# Substitutions in a minibinder against Cas2

The target was the CRISPR-associated endoribonuclease Cas2 from an unclassified Spirochaetota bacterium.

Target sequence: MNTWLILYDIRNNKRLRRIAKLMERYGVRVQKSVFEIMCSEKTLEKIRYKSKAILEEEDSLIIIRLCAKCWQKKIQHGVKTDGIGEYKQYIVL

Starting minibinder: SRRRRRKLFEKLEKLIEEVAKAKSDKEFQETLEEIRETLREMEEAFARSRKVQKILRLFFILVEFYMAAGFERQPEAGALFQMLERLRAAA

Modelled complex:
């Protein structure tokens, strides 16, 4: 189980509603065009695939893995220096 | 120019570090506003890059999310750093 933040900028109202409906099935809207989803990587891949089928070239969607403890360690020193902990935790569609 | 773009990335990274260390809602909101202004400068500096422009629009959405959440919710700065990495990769 991981926490994912999903942000999107969809340029068409029909596609926007379709993306929002998809996200509502899996998570909670936390702001306009922002969802928080708690799911496995397997489930996230399913969401990513379904999103890709809706998106068009002018649209943008990014999926960001949140890891509060990883960021706290980086800020306090003594953690690895590769930015966002040990992993690059974003997927761009 | 390459130098202006590099300085904008350095400024943005510093501001994200500052917002992560904010001690009050006033400081938090002011730093987020500076981030938003820096993103506007990046829109100009990368005006011809559609890839960068698409990521900047997402970045503005993320900043608005942090502003709405406010200091009391102590939002993770991690998403801001991840968006910066994505912006660097697109540039």

Nothing was measured in the laboratory: all structures and effects on binding are a model's predictions.

## A20G

Binder A20, in helix 1, only grazed target I75. Its replacement by glycine was predicted to be neutral, so the starting design remained the template, the best design so far. G20 had no stable target contact, and binder R86 lost its packing against target Y90 and V92. The alanine's methyl group apparently contributed little.

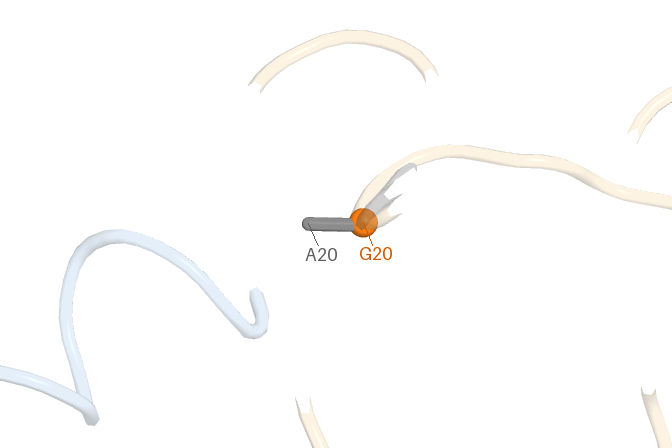
A20G, with the old binder overlaid on the new pose and no target residue near enough to draw; close-ups show old side chains in gray, new ones in orange and target residues in blue. Here and below, any dashes link polar atoms that lie close in one sampled model; a bond that most other predictions lack is treated as absent in the text.

## F65V

Binder F65, in helix 3, lay against target L5, V30, Q31 and V34. The valine mutant was predicted to bind far worse. V65 reached only Q31 and V34, the binder shifted, and its E76 lost contact with target A68. In this background, the large ring probably helped seat the helix by reaching hydrophobic residues that valine could not.

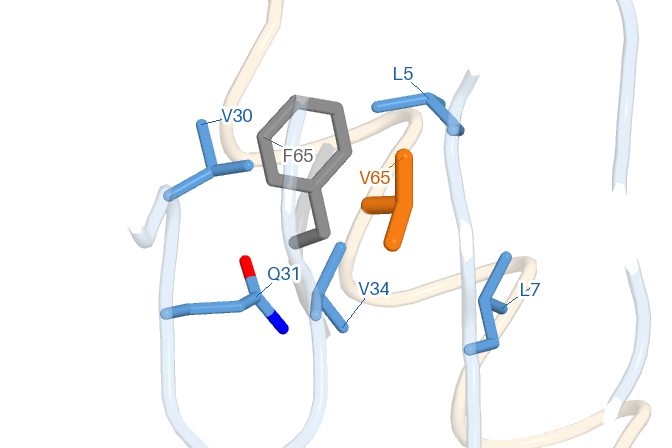
F65V with target L5, L7, V30, Q31 and V34.

## L62Y

Binder L62, also in helix 3, packed against L7 on a target strand. Tyrosine here was predicted to destabilize the complex severely. The model could not place the mutant with confidence, so its contacts were unknown. A bulky ring with a polar hydroxyl may not have fitted the space beside L7.

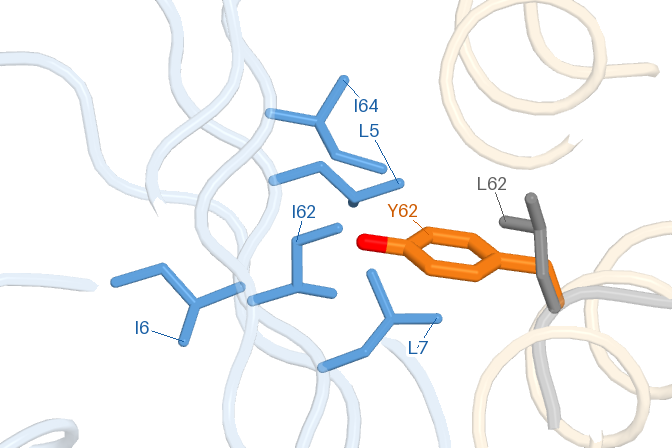
L62Y overlaid on the template's pose, with target L5, I6, L7, I62 and I64.

## L62V

The same leucine, resting on target L7, was next changed to valine. This was predicted to be harmful, though less so than tyrosine. V62 merely brushed target L7 and I62, the binder moved, and its L58 also came off L7. Valine was probably too short, suggesting that the site needed leucine's shape as well as its hydrophobicity.

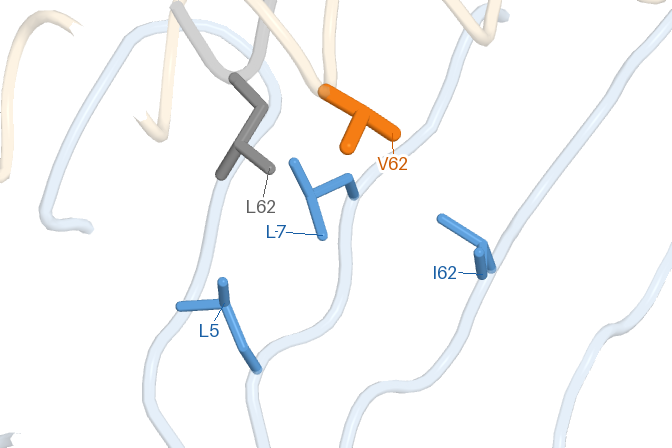
L62V with target L5, L7 and I62.

## E17M

Binder E17, in helix 1, had no persistent contact with the target. Methionine was predicted to be beneficial, and this mutant became the template. M17 made no persistent contact either, so the contacts did not explain the gain.

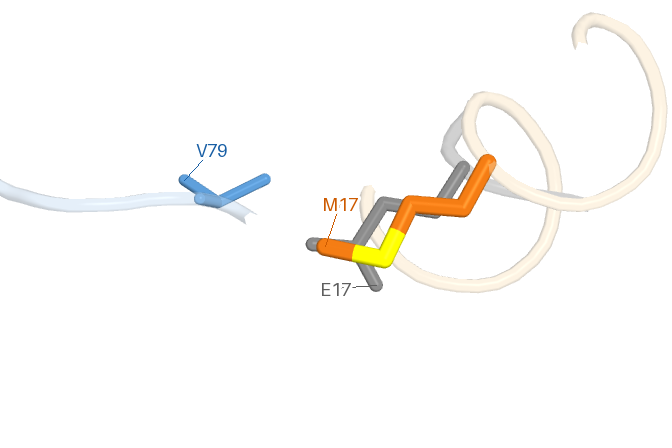
E17M with target V79.

## R57Q

Binder R57, in helix 3, formed a salt bridge with target D9 while lying near the positively charged target R11. The model predicted glutamine to be strongly deleterious. Q57 hardly met either residue, and packing was lost between binder I61 and target L7 and between binder Q82 and target Q89. The salt bridge was probably worth more than any relief from repulsion by R11.

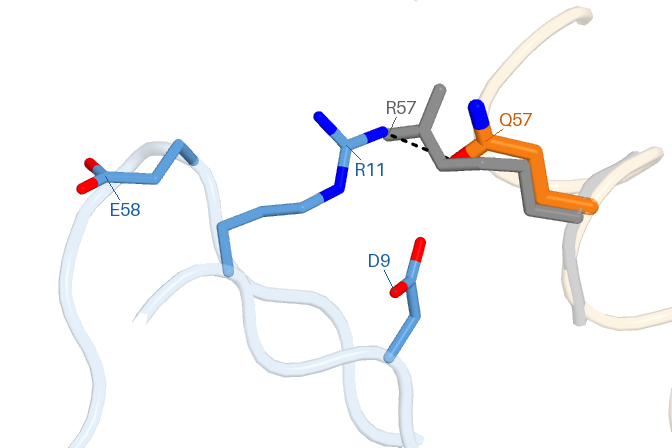
R57Q with target D9, R11 and E58.

## L62I, F65L, F81I and M83L

In binder helix 3, L62 touched target L7, and F65 covered target L5, V30, Q31 and V34. In helix 4, F81 met target W71 and I75, and M83 met target I62. Substituting all four was predicted to destabilize the complex greatly, and no reliable pose emerged. Every side chain remained hydrophobic, so altered shape was the likely problem, but no single substitution could be blamed.

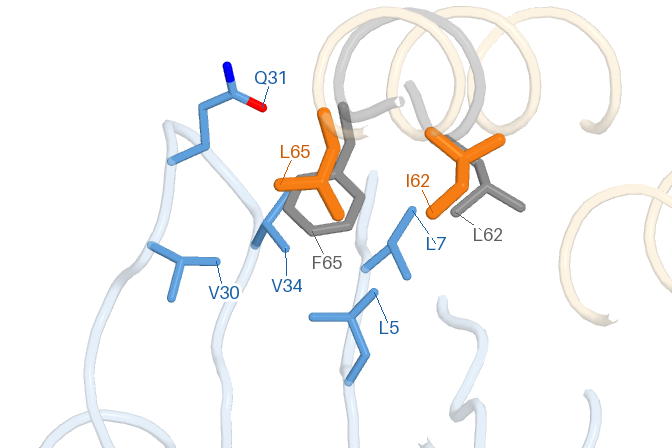
F65L and L62I with target L5, L7, V30, Q31 and V34.

## K54L

Binder K54, in helix 3, hydrogen-bonded to the backbone of target loop residues E57 and D59 and leaned on target S60. With leucine there, the binder was predicted to bind much worse, and its position became uncertain. Leucine's side chain cannot donate hydrogen bonds, so the substitution probably removed an anchor to this acidic loop.

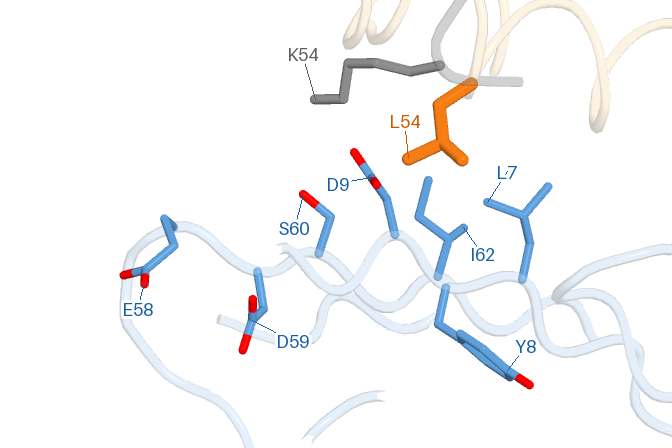
K54L with target L7, Y8, D9, E58, D59, S60 and I62.

## L58H

Binder L58, in helix 3, nestled among target strand residues L7, Y8, S60 and I62. Histidine was predicted to be very harmful. The mutant had no dependable pose, plausibly because a flat, polar ring suited this largely nonpolar site poorly.

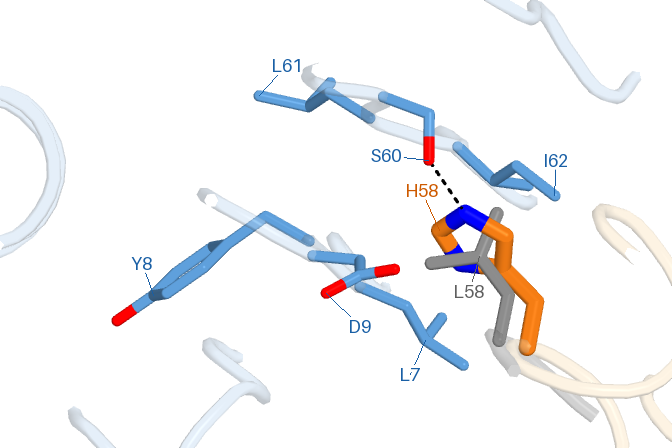
L58H with target L7, Y8, D9, S60, L61 and I62.

## E13V, M17K, I61E and E76P

Binder E13 and M17 had no lasting target contacts, I61 in helix 3 rested on target L7, and the loop residue E76 packed against target C67 and A68. Together, the substitutions were predicted to be highly deleterious.

The binder shifted: V13 and P76 held no target contact, K17 grazed target I75, and E61 only skimmed target L7, Y8, S33 and V34. A negative charge near target D9, or the lost loop packing, might have contributed, but these effects were not separated.

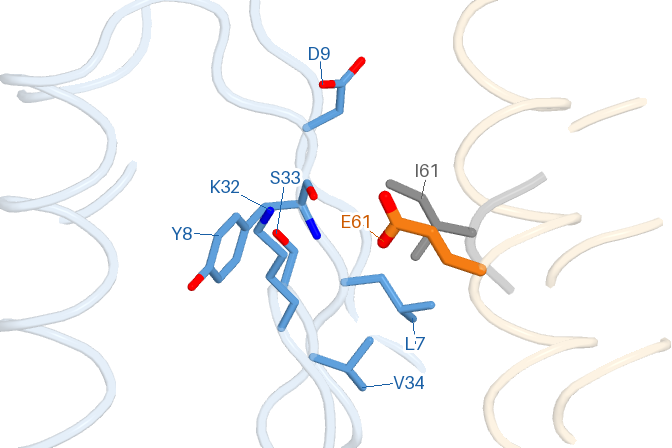
I61E with target L7, Y8, D9, K32, S33 and V34.

## L58H, G78L, M83Y and E85V

Binder L58 sat among target L7, Y8, S60 and I62. In helix 4, G78 brushed target W71, M83 packed against target I62, and E85 lightly touched target K74 and Y90. This mutant was predicted to bind far worse and could not be placed reliably. L58H had done the same alone, so little could be learned about the other substitutions.

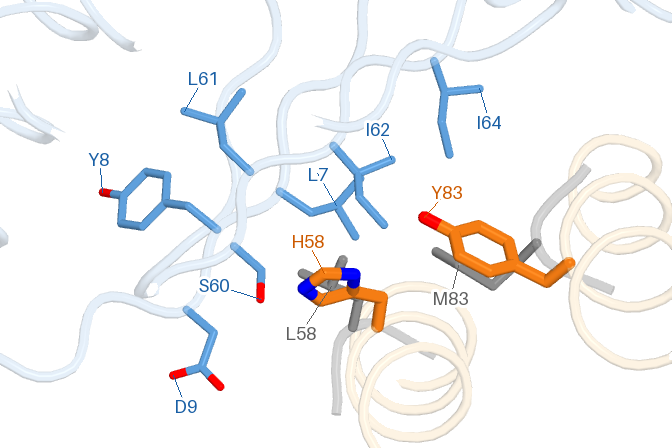
L58H and M83Y with target L7, Y8, D9, S60, L61, I62 and I64.

## L58I, I61V, E64P and F65M

These substitutions all fell in binder helix 3. L58 occupied its site around target L7 and I62, I61 also met L7, E64 grazed target Q31, and F65 spanned target L5, V30, Q31 and V34. The prediction was a strongly destabilized complex, with no trustworthy pose. Proline may have disrupted the helix, although the reshaped hydrophobic face could also have been responsible.

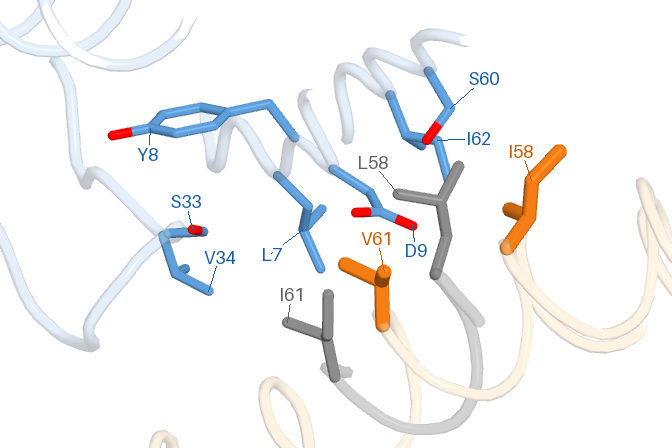
L58I and I61V with target L7, Y8, D9, S33, V34, S60 and I62.

## L58E

Binder L58, in contact with target L7, Y8, S60 and I62, was changed to glutamate. The substitution was predicted to be severely harmful, again leaving the pose unresolved. Burying a carboxylate against nonpolar side chains is costly; as with histidine, the site appeared to reject polarity.

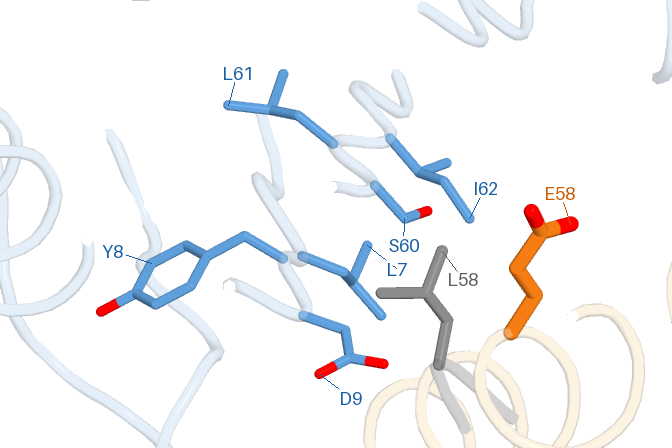
L58E with target L7, Y8, D9, S60, L61 and I62.

## A79V

Binder A79, in helix 4, packed against target I64. The valine mutant was predicted to bind worse. V79 still met I64, so the contacts offered no clear explanation. Its branched side chain may have crowded the site or favored the helix less than alanine did.

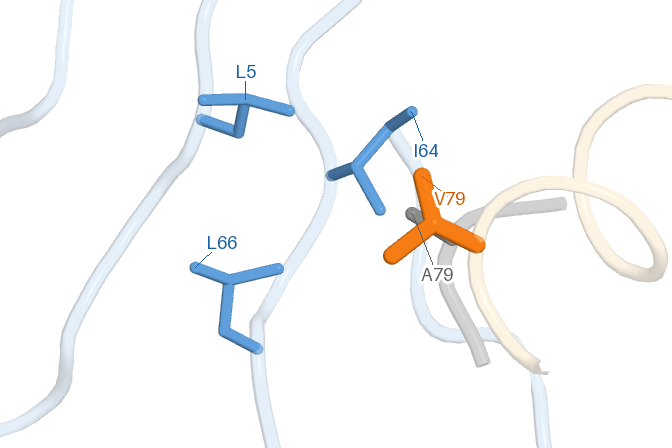
A79V with target L5, I64 and L66.

## I61K

Binder I61 lay on target L7. Lysine at this position was predicted to stabilize the complex, and the mutant became the template, retaining E17M.

K61 lightly touched target L7, Y8, D9, K32 and S33. Binder helix 1 also engaged: E13 formed a salt bridge with target K74, M17 packed against K74, and K21 met target I75. Meanwhile, binder F65, E76 and A79 lost packing against target V34, A68 and I64, respectively. A positive charge near D9 may have helped, though K61 formed no salt bridge and the gain could have come from helix 1.

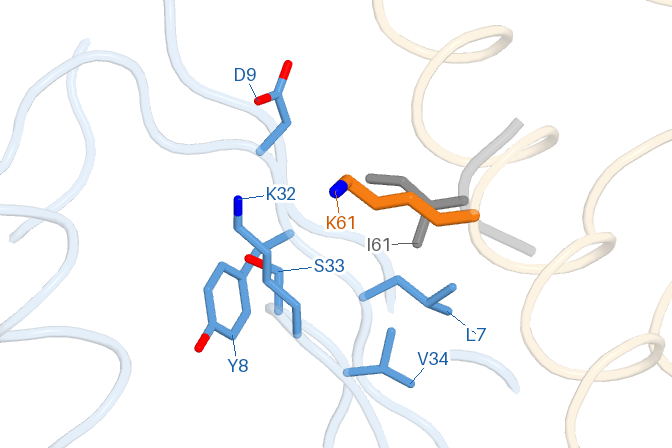
I61K with target L7, Y8, D9, K32, S33 and V34.

## G70N

Binder G70, in the loop after helix 3, had no regular contact with the target. Asparagine was predicted to be strongly deleterious. N70 also stayed clear of the target, but the binder shifted and, despite new packing elsewhere, lost the helix 1 contacts with target K74 and I75. Glycine may have allowed a loop geometry that positioned the helices.

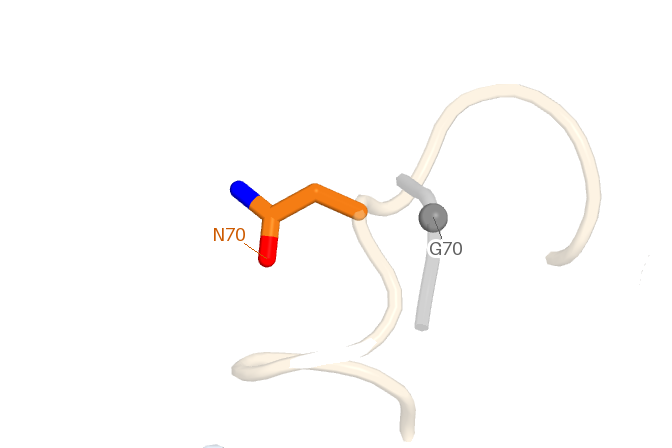
G70N, with the old binder overlaid on the new pose and no target residue within drawing range.

## R57N, L58M, K61R and A79L

Binder R57 held the salt bridge to target D9, and L58 packed against target L7, Y8, S60, L61 and I62. Binder K61 skimmed the target around D9 and S33, while A79 brushed target I64, R65, L66 and W71. The combination was predicted to bind much worse and gave no credible pose. Loss of the salt bridge was a plausible cause, given R57Q, but it was not isolated here.

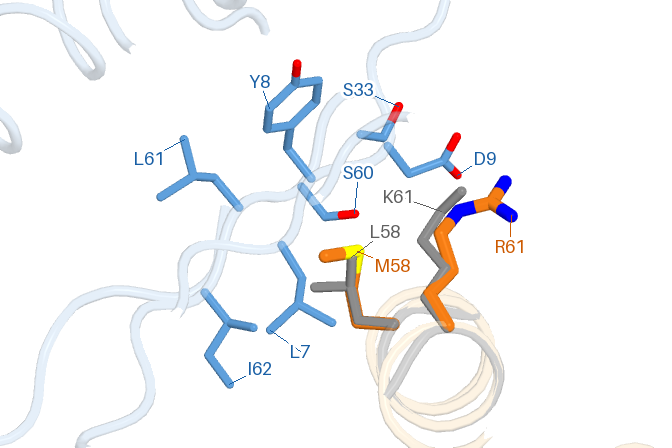
L58M and K61R overlaid on the template's pose, with target L7, Y8, D9, S33, S60, L61 and I62.

## M83A

Binder M83 reached from helix 4 to target I62. Trimming it to alanine was predicted to destabilize the complex substantially. A83 no longer held onto the target, the binder moved, and helix 1 lost contacts with target K74 and I75. Methionine's long nonpolar side chain probably bridged a gap that a methyl group could not.

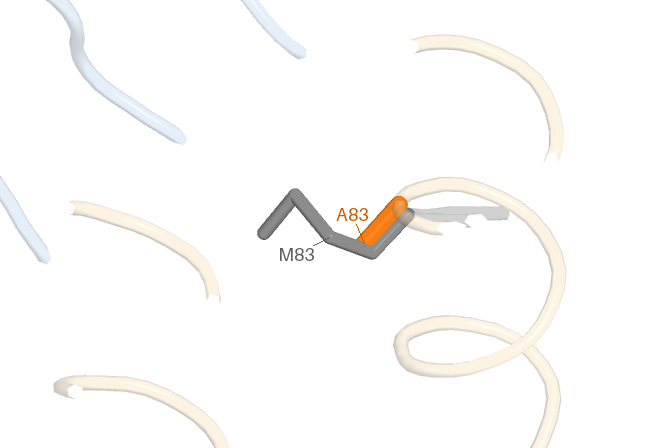
M83A, with the old binder overlaid on the new pose and no target residue close enough to show.

## E64D, F65V, F81M and R86A

Binder E64 grazed target Q31, while F65 packed against target L5, V30 and Q31 and shared a backbone hydrogen bond with Q31. Binder F81 lay on target W71 and K74, and R86 on target I62 and Q89. The set was predicted to be helpful, and all four substitutions were kept.

D64 now made a backbone hydrogen bond with target Q31, V65 met target Q31 and V34, M81 retained target W71 and K74, and A86 packed against target Y90. Binder K61 settled onto target Y8 and D9, and M17 moved from target K74 to W71, while the salt bridge from binder E13 disappeared. No substitution could be credited individually. F65V had been predicted to be very harmful in the starting design, so its effect probably depended on the surrounding residues.

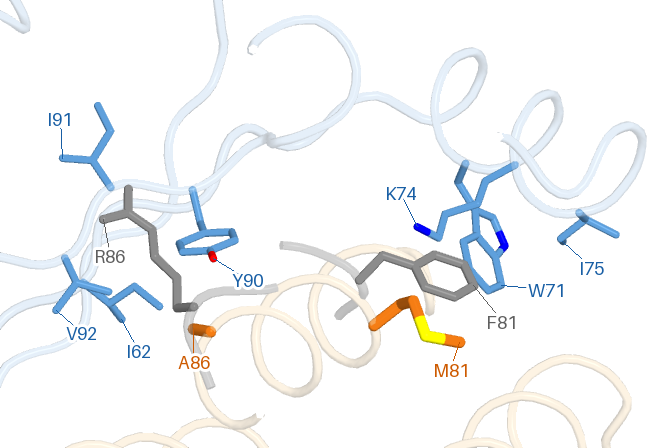
R86A and F81M with target I62, W71, K74, I75, Y90, I91 and V92.

## The resulting design

The last mutant was the best overall, carrying E17M, I61K, E64D, F65V, F81M and R86A. It was predicted to bind far better than the starting design, and its interface was modelled with confidence.

Final minibinder: SRRRRRKLFEKLEKLIMEVAKAKSDKEFQETLEEIRETLREMEEAFARSRKVQKILRLFFKLVDVYMAAGFERQPEAGALMQMLEALRAAA

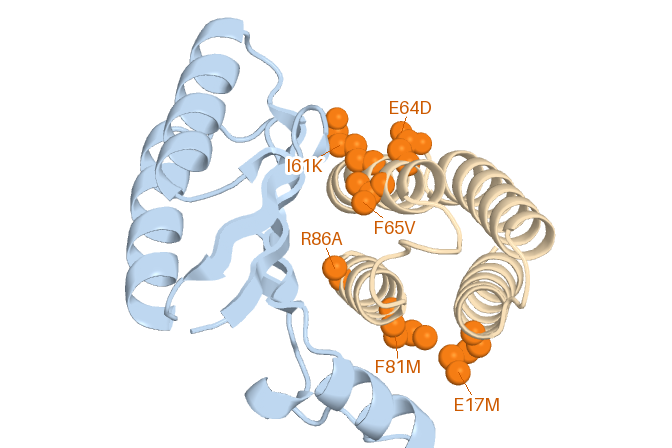
The final complex, with the target in pale blue, the binder in pale orange and side chains that differ from the start as orange spheres.

## What this target wants from a binder

The predictions favored a helix laid across the target's strands, with leucines at binder positions 58 and 62 covering target L7 and its neighbors. Positive side chains supported this core: binder K54 bonded to the backbone of target E57 and D59, and binder R57 paired with target D9. Lysine was also preferred to isoleucine at binder position 61, beside target Y8 and D9.

On binder helix 4, the predictions favored a long nonpolar residue at 83 against target I62 and alanine over valine at 79. Binder M17 and M81 covered target W71 in the best design, and Q82 met target I64, Q89 and Y90, though it was never varied. Binder position 65 carried a hydrophobic side chain near target Q31, with the acceptable size apparently depending on context.

The predictions argued against polar residues at binder position 58, tyrosine or valine at 62, removing the charge at 54 or 57, shortening M83 to alanine, and replacing the loop residue G70 with asparagine.